Minibinder design against Alicyclobacillus RelE/StbE

The target is the mRNA interferase RelE/StbE from Alicyclobacillus, or possibly one domain of it. Its binding site is a largely helical surface, with a hydrophobic center bordered by charged side chains and several loops.

Target sequence: MSDLIERLNQTLSEYGVEVRFSRRANQDFKSYGKGEKINILAMLTLQAKKGPLLKPDGNGTPLHKELAGFAKIKHKDLSLRIVYRPRQNNGRVIMEVIAIGPRDKDEVYRMAVRRLIEFFGEMDK

The binder has 91 residues and faces the site mainly with helices 1, 3 and 5.

Starting sequence: QKEKDKEIEEQFFKLMKKLKSLSIEEAIEALKEFAKKSDGDPITQFLILLLILMFLGKRMSKDEVIKLVKEVFPNGSKPAVEFVKGFFDEQ

Co-folded model of the target and the binder:
């Protein structure tokens, strides 16, 4: 499974983008079957191509309140949503994924909020 | 460039929906046609590879998928073939 993310990042490096999963987000990814994993990779790839920084600097749809600074990825034809924080570092953009979850009842956003303290401790080192 | 990126996303999802109802042979032809129009862009090639795995990976053997990938990406198919091998071996 980490091999899939490594190969995604090999593709994205040409565009100056890297995807980085938190521990919890990696657990989410691993919990999905191969078909869903492929959908997640496609969602991340498309977002990276469109520009992952928050609007208006990129195409990341911003979230608010506790998730200020984070973006969501969703599509009407997909059952999953992804929440990530874009970070710009030395001309590169890192998509720091905090949660992957079902679209039902905004569950993924509650997952992300619950993970914030751990996420910041992990990513802001 | 934004217009091209948006068009690629629209084409990706349009093809994804179409593939759900296609036979294996029809799916192969649709994927080859999309690949020809996409002019070798590495991200677009990766997206096509993901579609192959999503819709054909359960319906074809590993060797059949590798053969298809070599047909779809006749130049520089080695990274795609390695991805396919990793996908089939992952548990």
């Amino acid at each position: 499974m980490s091999d899939l993310i490594e190969r995604l990042n090999q593709t994205l490096s040409e565009y100056g983008v890297e995807v980085r999963f938190s521990r919890r987000a990696n657990q989410d990814f691993k919990s999905y079957g191969k078909g869903e994993k492929i959908n997640i990779l496609a969602m991340l790839t498309l977002q990276a191509k469109k520009g992952p920084l928050l609007k208006p600097d990129g195409n990341g749809t911003p979230l608010h309140k506790e998730l200020a600074g984070f973006a969501k990825i969703k599509h009407k034809d997909l059952s999953l949503r992804i929440v990530y924080r874009p970070r710009q570092n030395n001309g590169r953009v890192i998509m720091e994924v905090i949660a992957i979850g079902p679209r039902d009842k905004d569950e993924v956003y509650r997952m992300a909020v619950r993970r914030l303290i751990e996420f910041f401790g992990e990513m802001d080192k | 460039q934004k217009e091209k990126d948006k068009e690629i996303e629209e084409q990706f999802f349009k093809l994804m929906k179409k593939l759900k109802s296609l036979s294996i042979e029809e799916a192969i032809e649709a994927l080859k046609e999309f690949a020809k129009k996409s002019d070798g862009d590495p991200i677009t090639q990766f997206l096509i590879l993901l579609l192959i795995l999503m819709f054909l990976g359960k319906r074809m053997s590993k060797d059949e998928v590798i053969k298809l990938v070599k047909e779809v990406f006749p130049n520089g198919s080695k990274p795609a073939v390695e991805f396919v091998k990793g996908f089939f071996d992952e548990q």

All structures and binding outcomes here are computed predictions, with no measurements behind them. Each candidate is made from and compared with the baseline, the best design so far. Target residues are labelled as such; all other residues and all substitutions belong to the binder.

1. G86A adds a methyl group in helix 5, where the glycine has no consistent contact with the target. The variant is predicted to be strongly affinity-enhancing and becomes the baseline. A86 grazes target D3, L4 and R7, and nearby F83 gains contact with target L41. These contacts seem modest for so large a gain, so alanine may also help by stabilizing the helix.

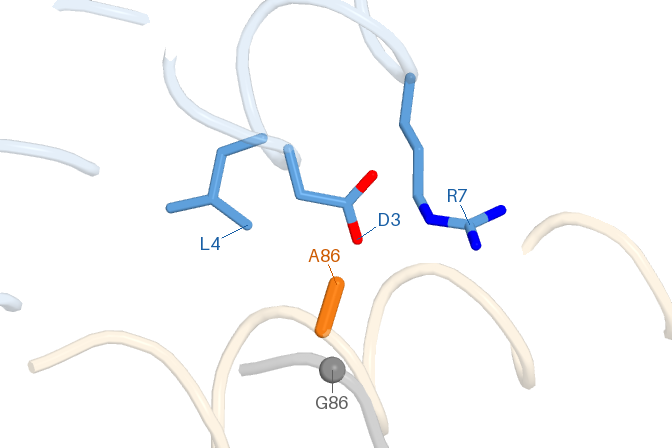
G86A, with the old residue in gray, the new one in orange and target D3, L4 and R7 in blue. In every panel, a dashed line is a polar contact in that particular model; only those that persist from model to model count as bonds in the text.

2. L47I/L53M/F83H alters helices 3 and 5. L47 rests on target T45 and L46, L53 on target I38, and F83 on target L4, R7 and L41. Predicted affinity falls relative to the baseline, which is retained. I47 keeps its partners, but M53 only brushes target I38 and H83 retains just target R7. F87 shifts its packing from target K34 and I38 to target L4. A more polar ring at 83 plausibly suits the target's leucines poorly, though its effect is not isolated.

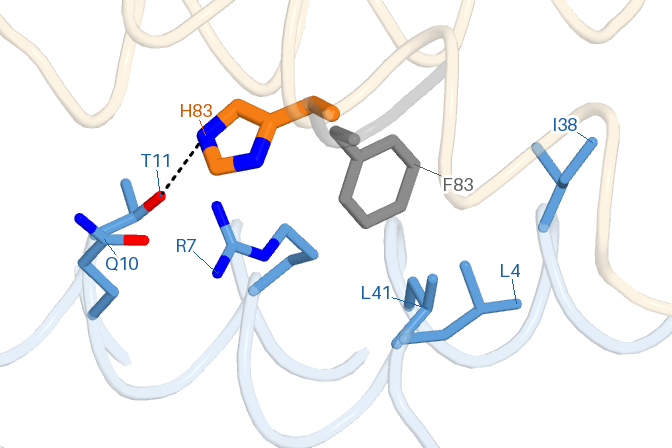
F83H among target L4, R7, T11, I38 and L41.

3. In E9D/K17E/A86L, the original E9 of helix 1 touches target L46 and forms a salt bridge with target K50. K17 pairs with target D77 near target K76, and A86 skims target D3, L4 and R7. The combination is computed to hurt binding and is dropped. D9 touches target K50 without a salt bridge, and E17 sets a negative charge beside target D77. L86 meets target D3 and R7, while F83 loses target L41 and E90 its hydrogen bond to target S2. Repulsion at 17 and crowding at 86 are both possible causes.

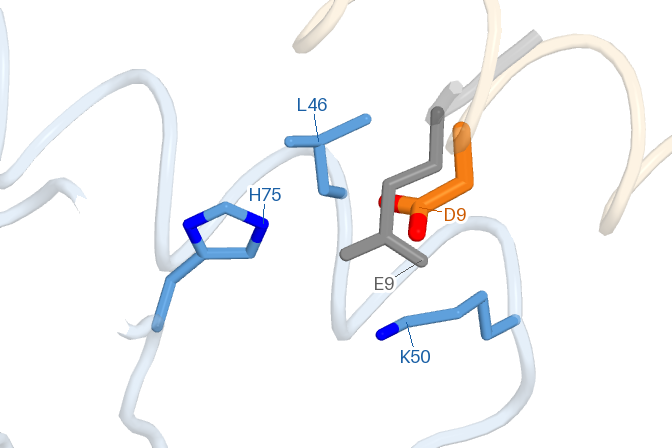
E9D with target L46, K50 and H75.

4. D5G removes a helix 1 aspartate that lies against target K49 and K50, forming a salt bridge with the former. The variant is predicted to be affinity-enhancing and is carried forward. G5 makes only faint contact with those lysines, while K2 gains a hydrogen bond to the backbone of target P56 and contact with target G58. The start of the helix may settle more comfortably, but the contacts do not clearly explain the gain.

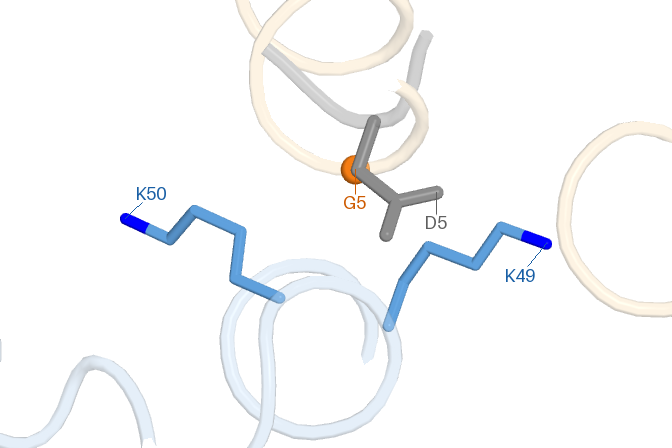
D5G beside target K49 and K50.

5. K2H/F13T/F88N replaces K2, which meets target P56 and G58; F13 in helix 1, which rests on target L46, H75 and L78; and F88 in helix 5, which has a backbone hydrogen bond to target K34. Predicted affinity stays level, so the baseline stands. H2 moves to target K50 and G51, T13 hydrogen-bonds to target H75, and N88 keeps the backbone bond. New contacts from K6 to target K50 and N59, and from M16 to target D77, may offset the lost aromatic packing.

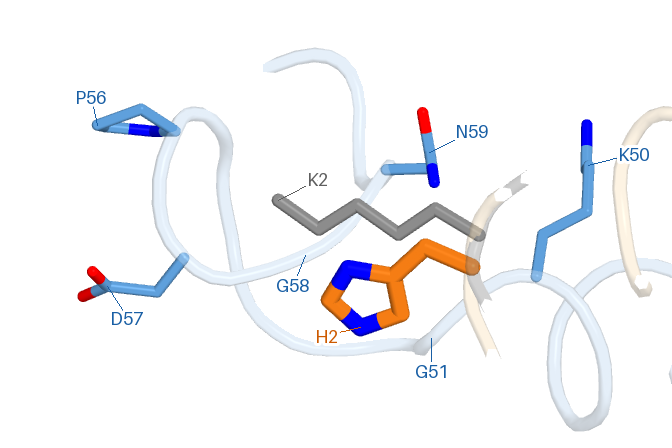
K2H near target K50, G51, P56 and G58.

6. I43V shortens a helix 3 side chain that sits against target L12, Y15 and K49. In the model it neither helps nor hurts binding, and it is not kept. V43 holds target Y15 and K49 but no longer reaches target L12, suggesting that this contact contributes little.

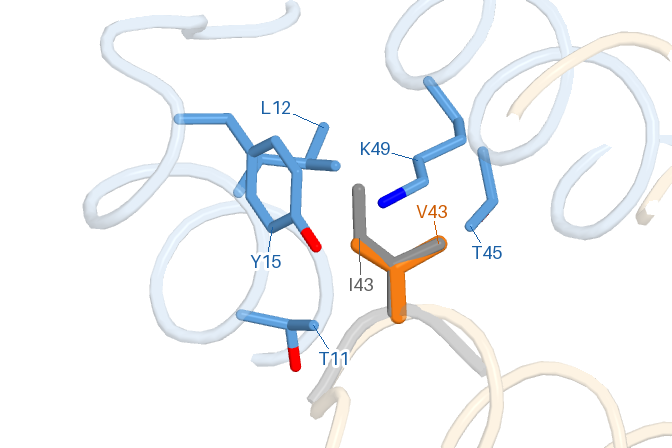
I43V with target L12, Y15 and K49.

7. F13N/P42E/E90I changes three regions. F13 touches target L46, H75 and L78, and P42 in helix 3 touches target Y15. E90, in the terminal loop, contacts target L4 and K37 and hydrogen-bonds to target S2 and, through the backbone, target K34. The variant is predicted to be strongly affinity-lowering and is discarded. N13 has only a hydrogen bond to target H75. E42 makes a backbone bond to target Y15 but lies near the like-charged target E14, and I90 loses target S2. F12 also loses target A42, and F88 its bond to target K34. Charge repulsion and lost contacts probably outweigh the gains, which include a salt bridge from E82 to target R7.

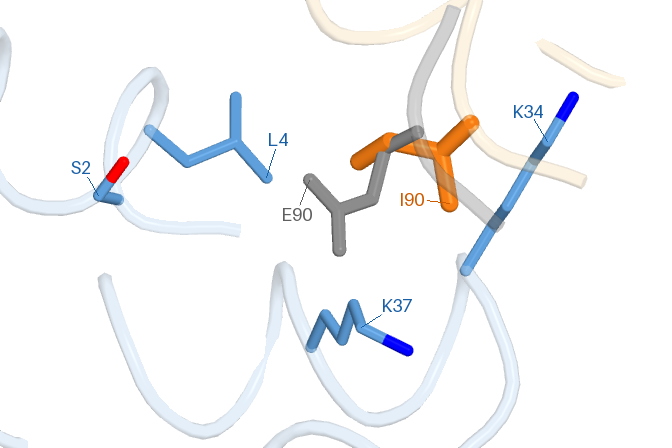
E90I with target S2, L4, K34 and K37.

8. E9Q/D41E/L47E acts around the center of the site. E9 contacts target L46 and K50, loop residue D41 hydrogen-bonds to target Y15 and pairs with target K49, and L47 covers target T45 and L46. Predicted affinity falls sharply, and the baseline is unchanged. Q9 hydrogen-bonds to target K50 and touches target H75. E47 takes over the salt bridge to target K49, E41 disengages, and K2 and P42 lose their contacts. A charge replacing a central leucine is a likely cause, although the substitutions are not separated here.

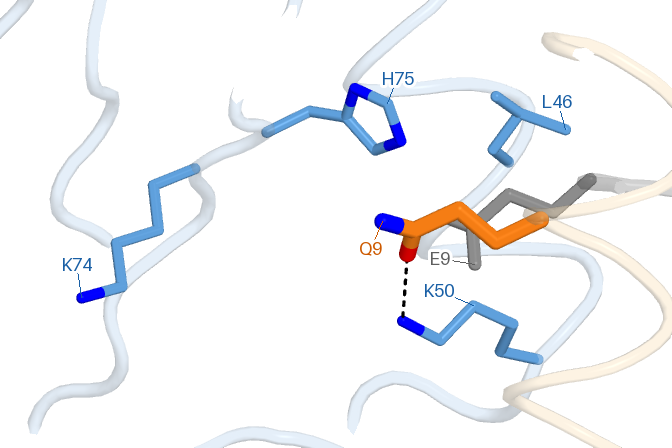
E9Q with target L46, K50, K74 and H75.

9. K2N/P42I/M54Q replaces the lysine at target P56 and G58, the proline at target Y15, and a helix 3 methionine at target I38. Modelled binding is neither helped nor hurt, and the candidate is set aside. N2 grazes target K50 and G51, I42 meets target T11 and Y15, and Q54 touches target G35 and I38 while hydrogen-bonding to target N39. These positions appear to accept other side chains, though gains and losses could be cancelling.

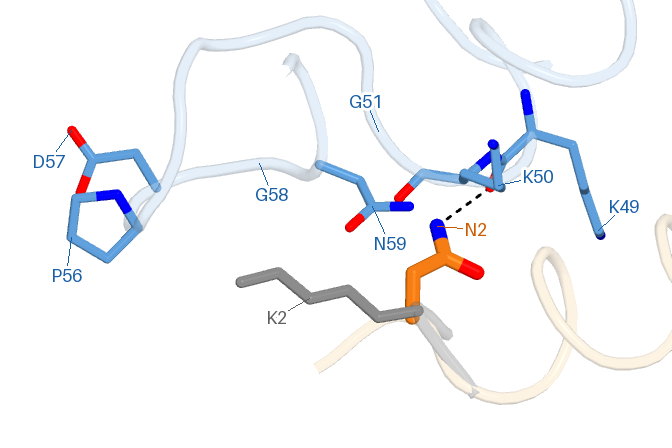
K2N near target K50, G51, P56 and G58.

10. In E9Y/M54A/F88L, the outgoing E9 contacts target L46 and K50, M54 lies on target I38, and F88 has its backbone bond to target K34. The variant is predicted to be affinity-lowering and is not adopted. Y9 loses the salt bridge but touches target L46, K50 and H75, while A54 and L88 keep their partners. L53 loses target I38 and E90 loses target K37. Thinner coverage by alanine or the bulk of tyrosine may be responsible; the contacts do not settle which.

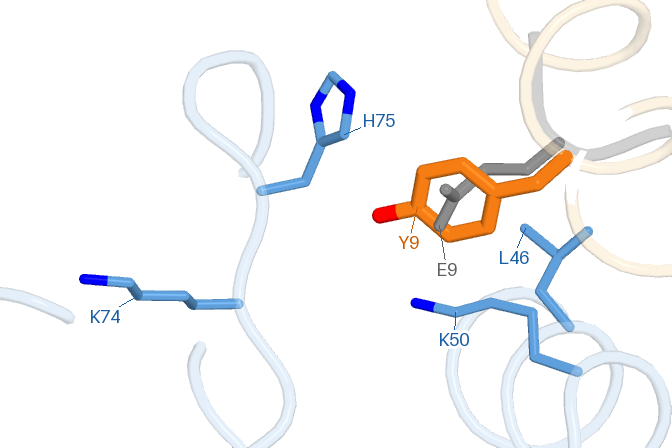
E9Y with target L46, K50, K74 and H75.

11. M16K puts a charge on helix 1 where methionine lightly contacts target D77 and L78. Computed affinity stays level, and M16 remains. K16 brushes target N39 and L78 without forming a salt bridge to target D77, and L53 loses target I38. Position 16 seems too peripheral for this exchange to matter.

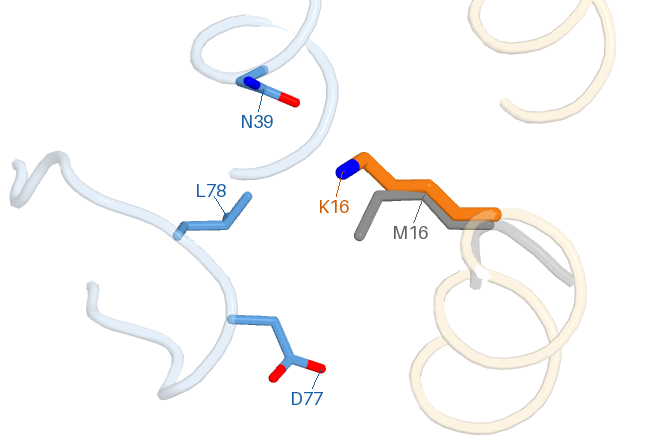
M16K near target N39, D77 and L78.

12. F13L/I43G/E90D shrinks three residues. F13 touches target L46, H75 and L78; I43 touches target L12, Y15 and K49; and E90 meets target S2, L4, K34 and K37. The set is expected neither to help nor to hurt binding and is not kept. L13 only skims target H75, and G43 makes a backbone hydrogen bond to target Y15. D90 loses target S2 but forms a salt bridge with target K37, while E9 gains a hydrogen bond to target H75. The new polar contacts may compensate for the lost packing.

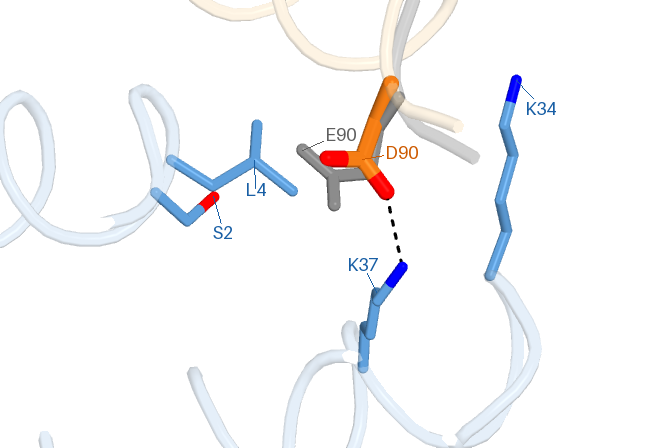
E90D with target S2, L4, K34 and K37.

13. E9H changes only the glutamate that rests on target L46 and pairs with target K50. The variant is predicted to be affinity-preserving, and the baseline stands. H9 touches both residues without the salt bridge. That charge pair therefore looks dispensable, and its loss alone is unlikely to explain candidates 3, 8 and 10.

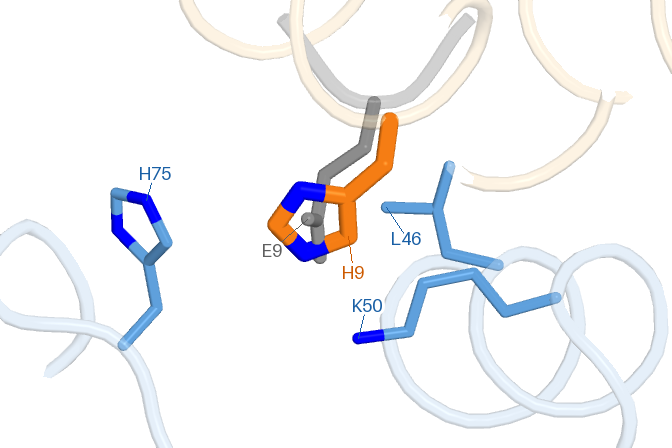
E9H with target L46, K50 and H75.

14. K6H replaces a helix 1 lysine in faint contact with target K50 and N59. Predicted affinity stays level, so K6 is retained. H6 sits more closely against target K50 and hydrogen-bonds to target N59. A bond at the rim may bring little net benefit because water can satisfy the same groups.

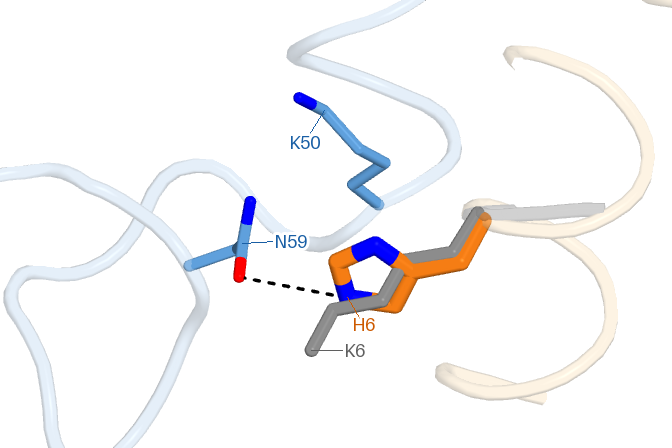
K6H beside target K50 and N59.

15. I8L/F12Y/D41E makes three conservative substitutions. In helix 1, I8 grazes target L46 and F12 rests on target A42 and L46, while D41 bonds to target Y15 and K49. The combination is computed to help binding and becomes the baseline. L8 lies against target L46 and K49, and Y12 keeps the ring's contacts. E41 preserves the hydrogen bond and salt bridge while adding packing against target Y15, to which I43 gains a backbone bond. A closer fit here plausibly outweighs F46 losing target T11 and L53 losing target I38. No single substitution can be credited, and the contrast with candidate 8 suggests that E41 depends on its neighbors.

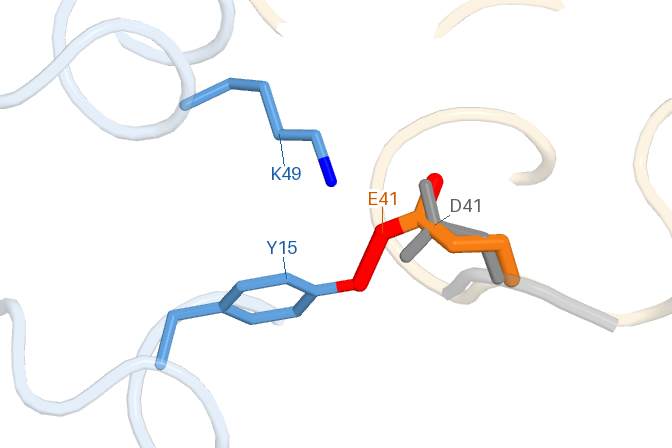
D41E with target Y15 and K49.

16. K2R exchanges the lysine that hydrogen-bonds to the backbone of target P56 and touches target G58. The variant is predicted to be affinity-preserving and is not carried forward. R2 makes only glancing contact with target K50, P56 and D57. Together with candidates 5 and 9, this suggests that the lysine's loop contacts are not essential.

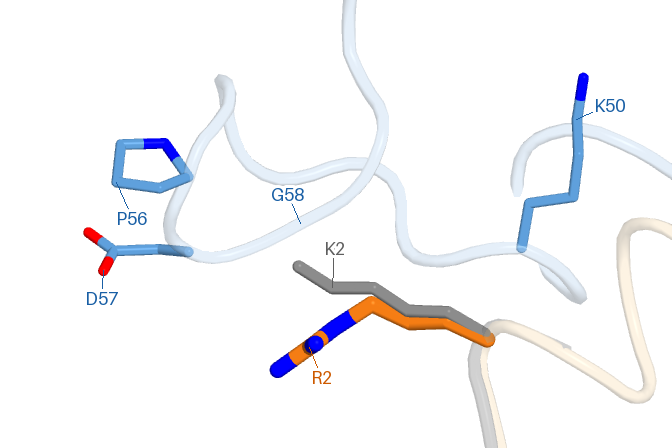
K2R near target K50, P56, D57 and G58.

17. E9N replaces a glutamate that now touches target L46, K50 and H75 and still forms its salt bridge. Modelled affinity stays level, and E9 remains. N9 keeps contact with target L46 and K50 but loses target H75 and the charge pair, again implying that this position does not need a negative charge.

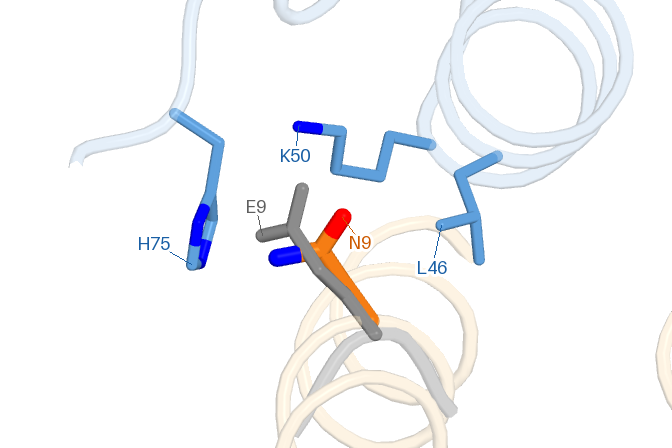
E9N with target L46, K50 and H75.

The best design is candidate 15, which carries D5G/I8L/F12Y/D41E/G86A. It is predicted to bind far better than the starting design, and its interface is modelled with confidence.

Final sequence: QKEKGKELEEQYFKLMKKLKSLSIEEAIEALKEFAKKSDGEPITQFLILLLILMFLGKRMSKDEVIKLVKEVFPNGSKPAVEFVKAFFDEQ

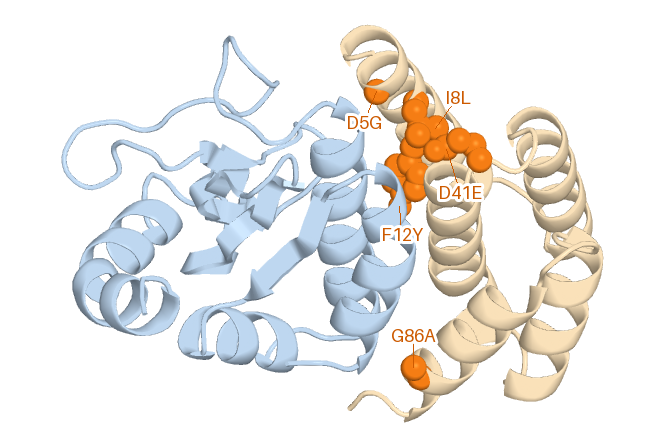
The final complex, with the target in pale blue, the binder in pale orange and the side chains that differ from the start as orange spheres.

The predictions favor a binder that covers the target's helices with nonpolar side chains. F46, L47 and L50 span target L8, I38, L41, A42, T45 and L46, with L8 and an aromatic residue at 12 joining them around target L46. F83 and F87 extend the cover to target L4. Of these, F46, L50 and F87 are never varied, so their roles rest on modelled contacts alone.

At the edges, the predictions favor glycine at 5 and alanine at 86, the only gains traced to single substitutions. The best design also has an acid at 41 facing target Y15 and K49, a lysine at 17 facing target D77, and an acid at 90 near target K37. Positions 2, 6, 16 and 43 tolerate the replacements tried, and position 9 accepts histidine or asparagine.

The predictions argue against a charge at 47, acids at 17 or 42 beside target D77 or E14, a polar ring at 83, and a bulky residue at 86. Alanine at 54 and isoleucine at 90 are also suspect. Each of these cautions is inferred from a candidate with several substitutions.